# A helical minibinder against a HAD family phosphatase

The target is a HAD family phosphatase from an Acidimicrobiales bacterium. Its site for the binder combines helices, loops and strands, offering charged side chains, accessible backbone groups and some nonpolar surface.

Target sequence: MITAAKPKAVVFDLGGVIVALGPATDIVGDRFRAEQEFWPRWLMSAAVRDFEGGRTTAAQFGERFVAEFELAMPGDELVERFRSWPQGLFEGAEALLTELARNDDLEIAALSNSNPLHWHEQRDAHKIRALFDRAFLSYELGVVKPDRAIFDAVTSALDVRPDEILFFDDNQLNVDGARAAGWTAVLAQGPGPCRAHLASLGLVTSDQGT

Starting binder, 64 residues long: MTKDEKLEILEKFIQDLGQAKWNLSRLINSEGVSEETKEILKEILEEVKSTKDKFFEIHKELVK

Folding the sequences together gives this model.
Amino acid sequence: MITAAKPKAVVFDLGGVIVALGPATDIVGDRFRAEQEFWPRWLMSAAVRDFEGGRTTAAQFGERFVAEFELAMPGDELVERFRSWPQGLFEGAEALLTELARNDDLEIAALSNSNPLHWHEQRDAHKIRALFDRAFLSYELGVVKPDRAIFDAVTSALDVRPDEILFFDDNQLNVDGARAAGWTAVLAQGPGPCRAHLASLGLVTSDQGT
Amino acid sequence: MTKDEKLEILEKFIQDLGQAKWNLSRLINSEGVSEETKEILKEILEEVKSTKDKFFEIHKELVK
Repeated sequence: MITAAKPKAVVFDLGGVIVALGPATDIVGDRFRAEQEFWPRWLMSAAVRDFEGGRTTAAQFGERFVAEFELAMPGDELVERFRSWPQGLFEGAEALLTELARNDDLEIAALSNSNPLHWHEQRDAHKIRALFDRAFLSYELGVVKPDRAIFDAVTSALDVRPDEILFFDDNQLNVDGARAAGWTAVLAQGPGPCRAHLASLGLVTSDQGT
Repeated sequence: MTKDEKLEILEKFIQDLGQAKWNLSRLINSEGVSEETKEILKEILEEVKSTKDKFFEIHKELVK
């Protein structure tokens, strides 16, 4: 009788875990002085959720975001700031994912609240896309984290039990949503904490030179 | 064909071979597969891994 399973899939958030983001001030200026105030607002933003759910154009996103966040800039300026906001792979992310991929028994996937501007055009886009066996993108799925539907869609596509999925995300609401769907989920910012957790499971080596 | 189009094709190969690798592992570990068949599947798995690695190296060089 099997009462616990080692993971068969390891799923990574991109922004804040594998991909570095610029500061919130690049997007919203001094509107939010602390990142703690910004990220909950971002995750629940109607403008962001509609765009990353694939329901609006970039132009509509820009207009709705500047209105929602009460920004004193045109929507098209916001879109250009947003386009360049990802800064590429965190140091150590490529090495981590490449090492993890040597495990024959694991599928390695991305699960990202994302959009076409970032997925296709961000710094390191081609490197990022080559690091995963699958990419689950909110705008292609039509649903976003932390909504239950996105985790159920990913579980179905991976064709494993929910408790065989290990998920890393830097946002507590997403971690809580994944756990409610039966996943094992770990709060992690950057690849270092991901490596530490995976090393504790014997899936990669420890790295002290991050 | 643009550089981006070439990279996208290579990315698709890498991803499809990653899926094949995982599905081969599922077959190898499933019930009702003879030891003889498992040995053949393990050879195929090593070929898939090797081919995926080659595409990854080509992609890595081209992305430079």

Binder helix 1 runs from target H126 and R129, past D133, to D105 and D159. Helix 2 meets target D104 and the stretch from H126 to L131. All structures here are generated by a model, and all effects on binding are computed from them rather than measured. Every mutation is in the binder, and each mutant is made from, and compared with, the best design so far.

## Q19W

Q19, in helix 1, rests against target R134. The Q19W mutant's engagement with the target likely fades sharply, and glutamine stays. The model cannot place this binder reliably, perhaps because a bulky, rigid indole fits poorly on this charged patch.

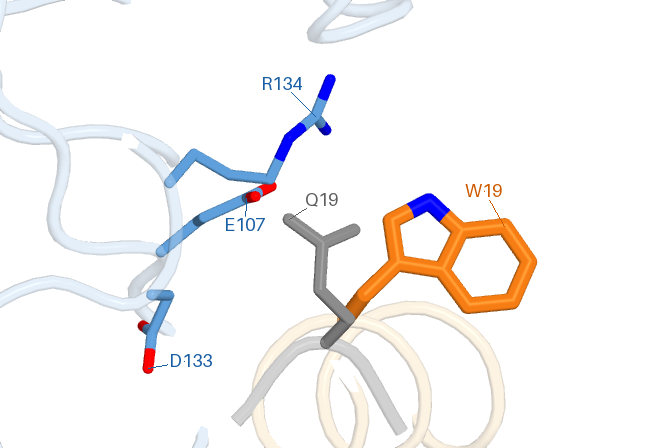
Q19W beside target E107, D133 and R134, with the old side chain gray, the new one orange and target residues blue. Throughout, dashed lines are the polar contacts of just the one model drawn; the text follows the consensus of the predictions, so the two can differ.

## W22F

W22, in helix 1, lies against target D105, L106, E107 and V160. The predicted verdict on W22F is an improved binder, and the mutation is carried forward. Phenylalanine keeps the contacts from D105 to E107 and exchanges V160 for target K8, while binder K21 gains contact with target D104. The smaller ring may let the helix settle more snugly.

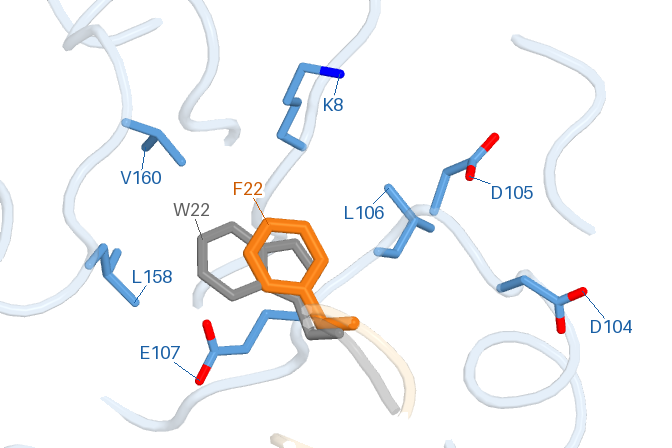
W22F among target K8, D105, L106, E107 and V160.

## Q15N

Q15, in helix 1, hydrogen-bonds to the backbone of target R129 and touches D133. Q15N is expected to raise affinity, and it is kept. Asparagine bonds to the backbone of both R129 and F132, while binder I14 and Q19 gain contacts with target A130 and D133, respectively. An amide one methylene shorter seems better matched to this backbone.

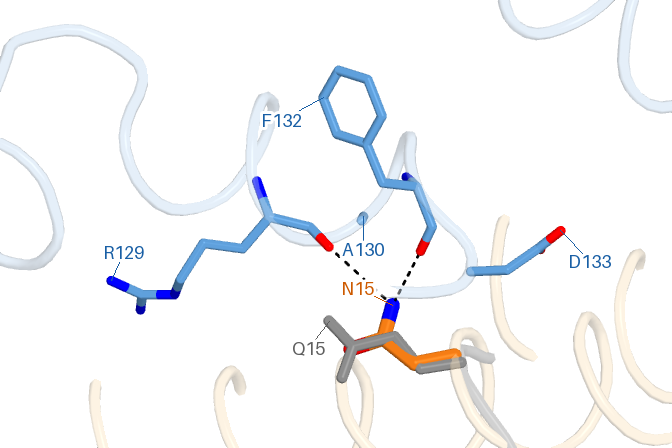
Q15N with target R129, A130, F132 and D133.

## K60R

K60, in helix 2, only grazes target E94. Following K60R, predicted binding is essentially unaltered, so lysine stays. Arginine forms a salt bridge with E94 and touches target K127, but the cost of desolvating and ordering the pair may cancel the gain.

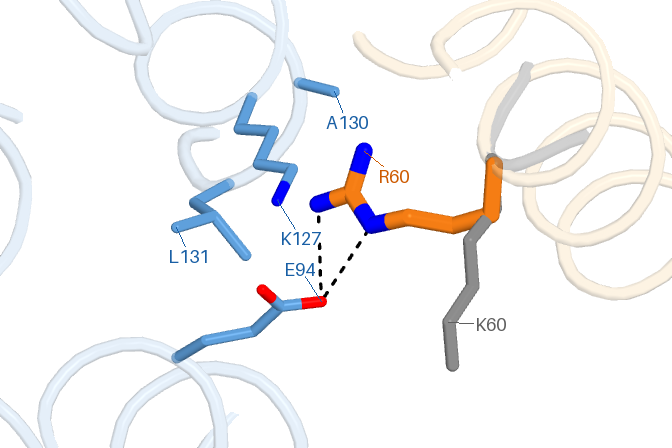
K60R with target E94, K127, A130 and L131.

## F13I

F13, in helix 1, has no persistent contact with the target. In mutant F13I, modelled binding is diminished, and the mutation is dropped. Isoleucine makes no lasting contact either, but binder I14 and H59 lose target A130, and binder F56 loses target T98. The aromatic ring may support the arrangement of the two helices.

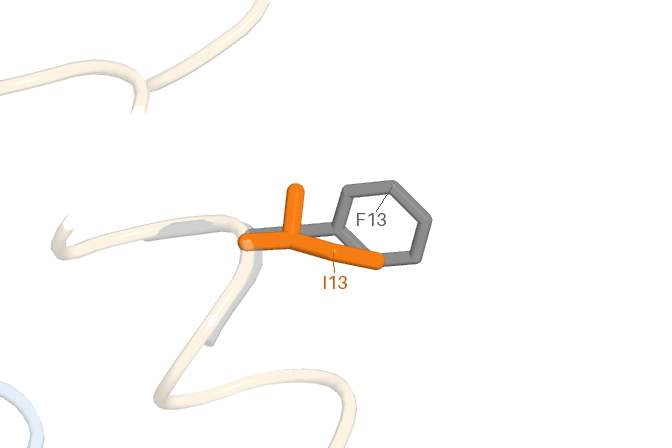
F13I, with no target residue near enough to draw.

## D4N, E11K and I14Y

In helix 1, D4 and E11 hydrogen-bond to target H126, E11 forms a salt bridge with target R129, and E11 and I14 touch target A130. For this mutant, the model expects binding to fall steeply, and it is set aside. No dependable binding mode emerges. Lysine facing R129 or crowding by tyrosine could be responsible, but this mutant cannot separate them.

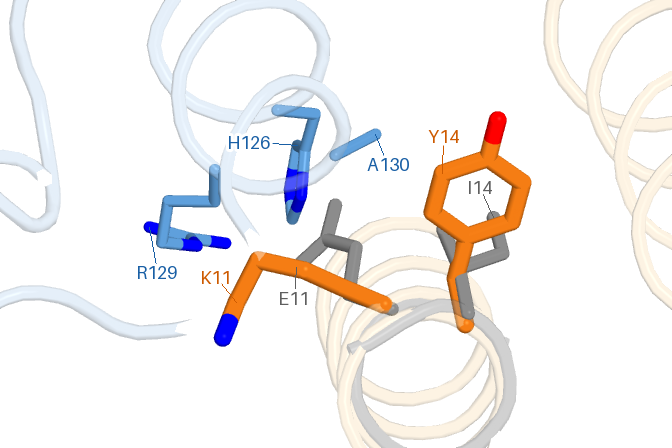
E11K and I14Y laid onto the earlier design's pose, with target H126, R129 and A130.

## L7F, E8M and K21E

Along helix 1, L7 touches target H126, E8 pairs with target R129, and K21 bonds to the backbone of target A101 while touching D104. This mutant's engagement likely weakens greatly, and none of it is kept. Its placement is uncertain. A lost salt bridge, a larger side chain at H126 and a new negative charge near D104 are all plausible causes.

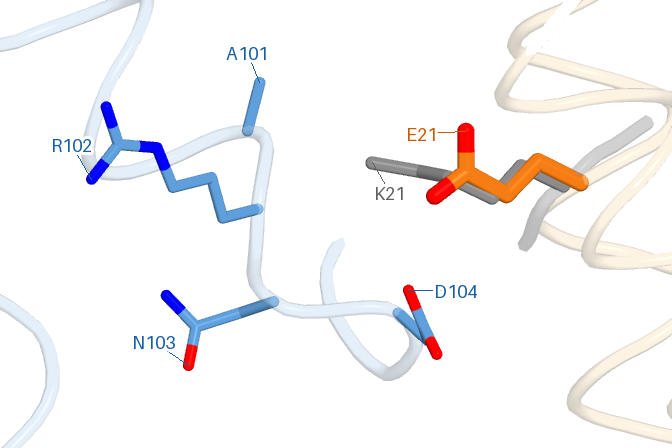
K21E superposed on the earlier design's pose, with target A101, R102, N103 and D104.

## E11R, F22I and K49F

Binder E11 engages target H126, R129 and A130, while F22 covers target K8 and D105 to E107. K49, in helix 2, forms a salt bridge with target D104. The computed verdict is a severely impaired binder, which is discarded. The model finds no convincing complex, possibly because two salt bridges and an aromatic surface disappear together.

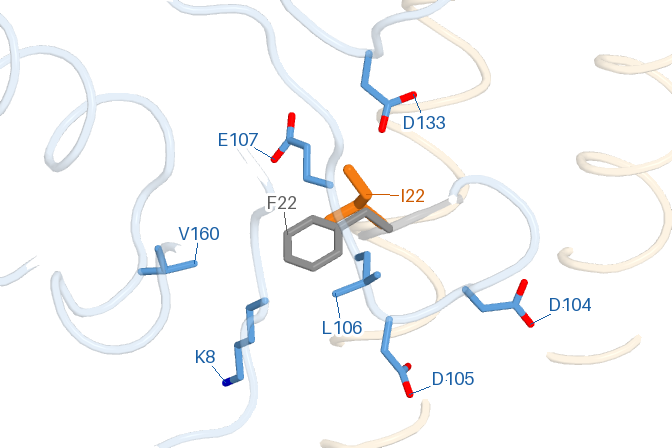
F22I laid onto the earlier design's pose, with target K8, D105, L106 and E107.

## L7H

L7, early in helix 1, leans on target H126. L7H is expected to lower affinity greatly, so leucine stays. Histidine still touches H126, but the salt bridge from binder E8 to target R129 is lost, as are the contacts of binder I14 and F56 with target A130 and T98. A polar ring probably seats this end of the helix less well than leucine.

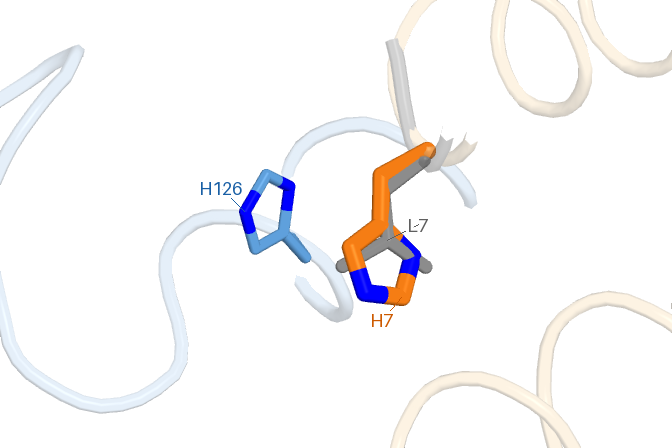
L7H beside target H126.

## K21L, S25Y and K49Y

Binder K21, S25 and K49 all touch target D104, with K49 forming a salt bridge. K21 also hydrogen-bonds to the backbone of target A101, and S25 to target D105. Following these mutations, predicted binding is greatly reduced, and they are dropped. No reliable arrangement is found. Together, the bulkier, uncharged replacements probably deprive the acidic loop of partners and may crowd it.

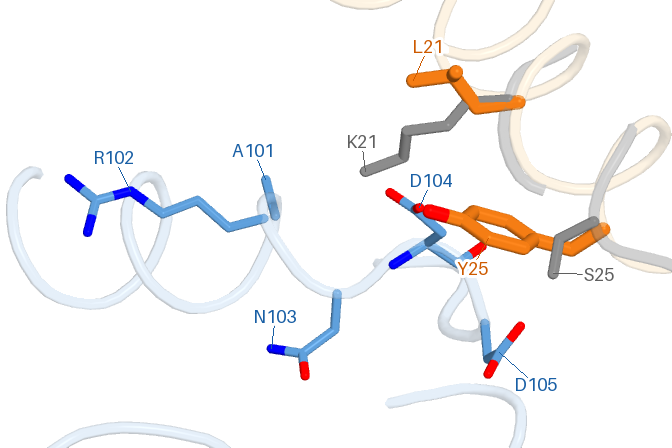
S25Y and K21L superposed on the earlier design's pose, with target A101 through D105.

## E11A, R26M and K52R

In helix 1, E11 and R26 form salt bridges with target R129 and D159, respectively. K52, in helix 2, brushes target A101 and D133. In this mutant, computed binding is much diminished, and the best design so far stands. The modelled complex is doubtful. Losing both ion pairs is a reasonable explanation, though no single mutation is isolated.

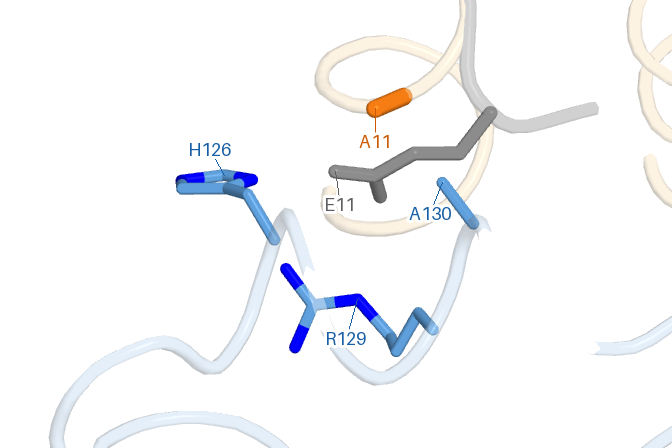
E11A with target H126, R129 and A130.

## Q19R

Binder Q19 now bonds to the backbone of target D133 and touches D133 and R134. For Q19R, the model expects binding to hold roughly level, and glutamine stays. Arginine touches both residues but loses the hydrogen bond and brings like charge near R134. Binder F56 and H59 also lose target T98 and A130. Flexibility may explain why arginine is tolerated where tryptophan is not.

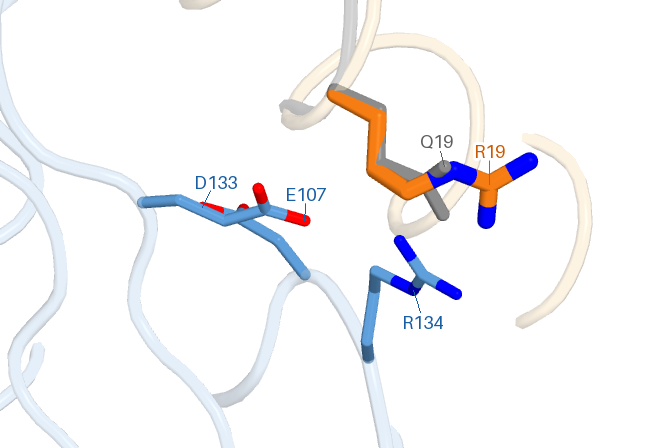
Q19R with target E107, D133 and R134.

## S34D

S34 sits in the binder's loop, without lasting target contact. The S34D mutant's engagement likely remains about steady, and it is not adopted. Aspartate also stays clear of the target, and binder H59 loses target A130 at little apparent cost.

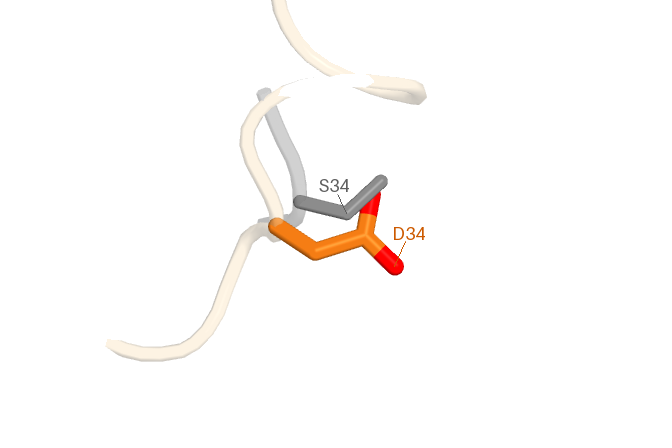
S34D, with no target residue close enough to show.

## H59D

H59, in helix 2, rests on target H126 and A130. The predicted verdict on H59D is a greatly impaired binder, so histidine stays. Aspartate forms a salt bridge with target R129, and the binder shifts. Its L7, E11 and N15 reach target H120, W119 and R134, while its D4 and L7 lose H126 and its E8 loses R129. The new carboxylate may compete for R129 and pull the binder out of register.

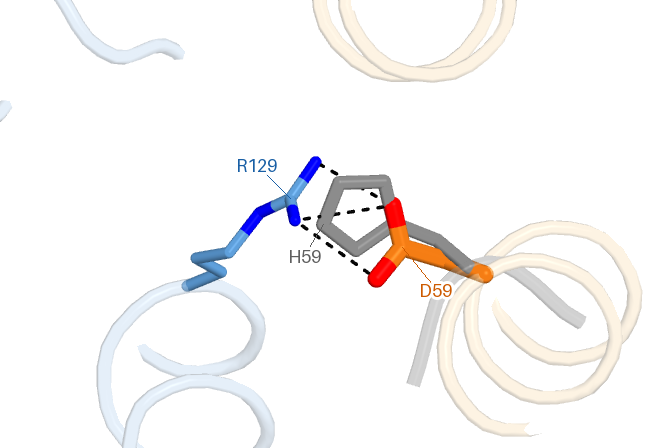
H59D and target R129, with the old binder laid onto the new pose.

## D4N

D4, near the start of helix 1, hydrogen-bonds to target H126. D4N is expected to leave affinity about intact, and it is not carried forward. Asparagine keeps the bond, although binder L45 loses target D104. The charge seems dispensable, which points to E11K, I14Y or both in the earlier triple mutant.

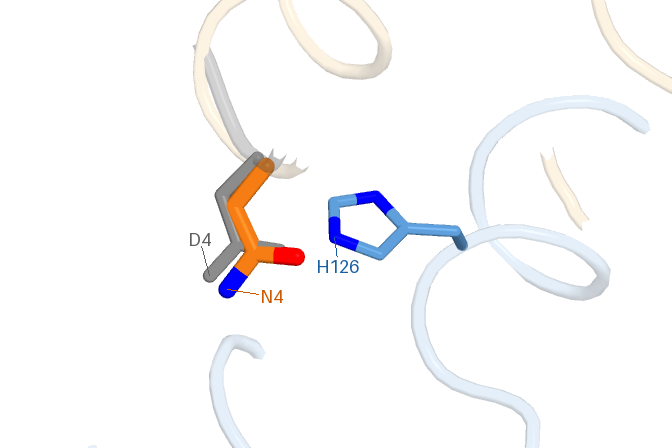
D4N beside target H126.

## L7S, E8K and E11G

Binder L7 and E11 contact target H126, and binder E8 and E11 both pair with target R129. Following these mutations, modelled binding is sharply reduced, and the mutant is discarded. The model settles on no trustworthy placement. Lost packing, charge reversal and a helix-weakening glycine could each contribute.

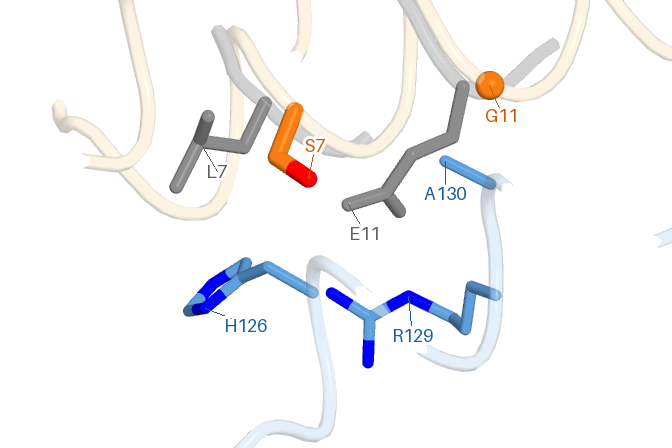
E11G and L7S with target H126, R129 and A130.

## D16L, N23K and L27I

D16, N23 and L27 lie in helix 1, none in sustained contact with the target. In this mutant, predicted binding is enhanced, and all three mutations are kept. The new residues make no steady contacts either, and binder H59 loses target A130, so the contacts do not explain the gain. Leucine and lysine favor helices more than aspartate and asparagine do, which might help, but no one mutation can be credited.

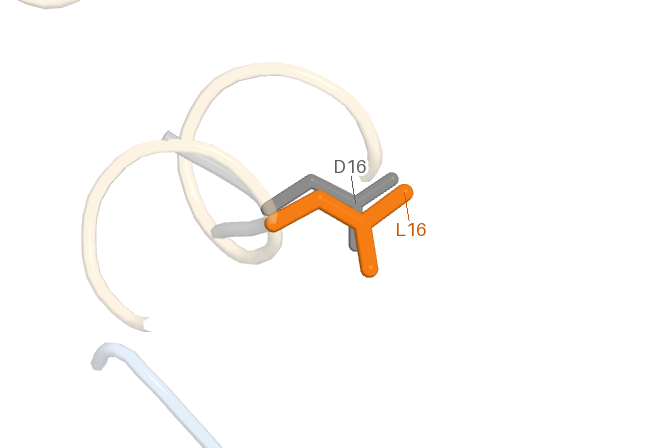
D16L, with no target residue within drawing range.

## The resulting design

The best design overall carries Q15N, D16L, W22F, N23K and L27I. It is predicted to bind far better than the starting binder, and its interface is modelled with confidence.

Final sequence: MTKDEKLEILEKFINLLGQAKFKLSRIINSEGVSEETKEILKEILEEVKSTKDKFFEIHKELVK

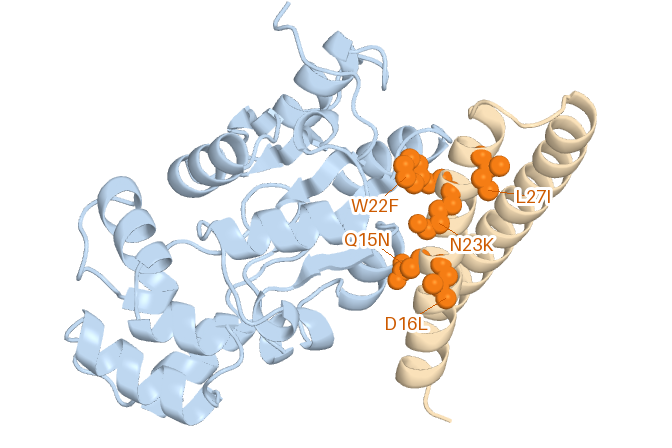
The final complex, with the target pale blue, the binder pale orange and side chains that differ from the start as orange spheres.

## What this target wants from a binder

The predictions favor an interface carried mainly by helix 1. Around target H126 and R129, they favor a hydrogen-bonding side chain at binder position 4, leucine at 7 and glutamates at 8 and 11. Asparagine suits position 15, where it reaches the target backbone. Position 19 accepts a flexible polar side chain, and phenylalanine is preferred to tryptophan at 22.

Binder K21, S25, N29 and K49 supply polar partners for the acidic target loop at D104 and D105, while binder F56, H59 and V63 cover the target helix from H126 to L131. Support for the two glutamates and for K21, S25 and K49 comes only from contacts and combined mutations, and N29, F56 and V63 are untested.

The predictions disfavor histidine at 7, isoleucine at 13, tryptophan at 19, aspartate at 59, and combinations that strip the partners of target R129 or D104. An added salt bridge need not improve predicted binding, whereas residues outside the interface can move it in either direction.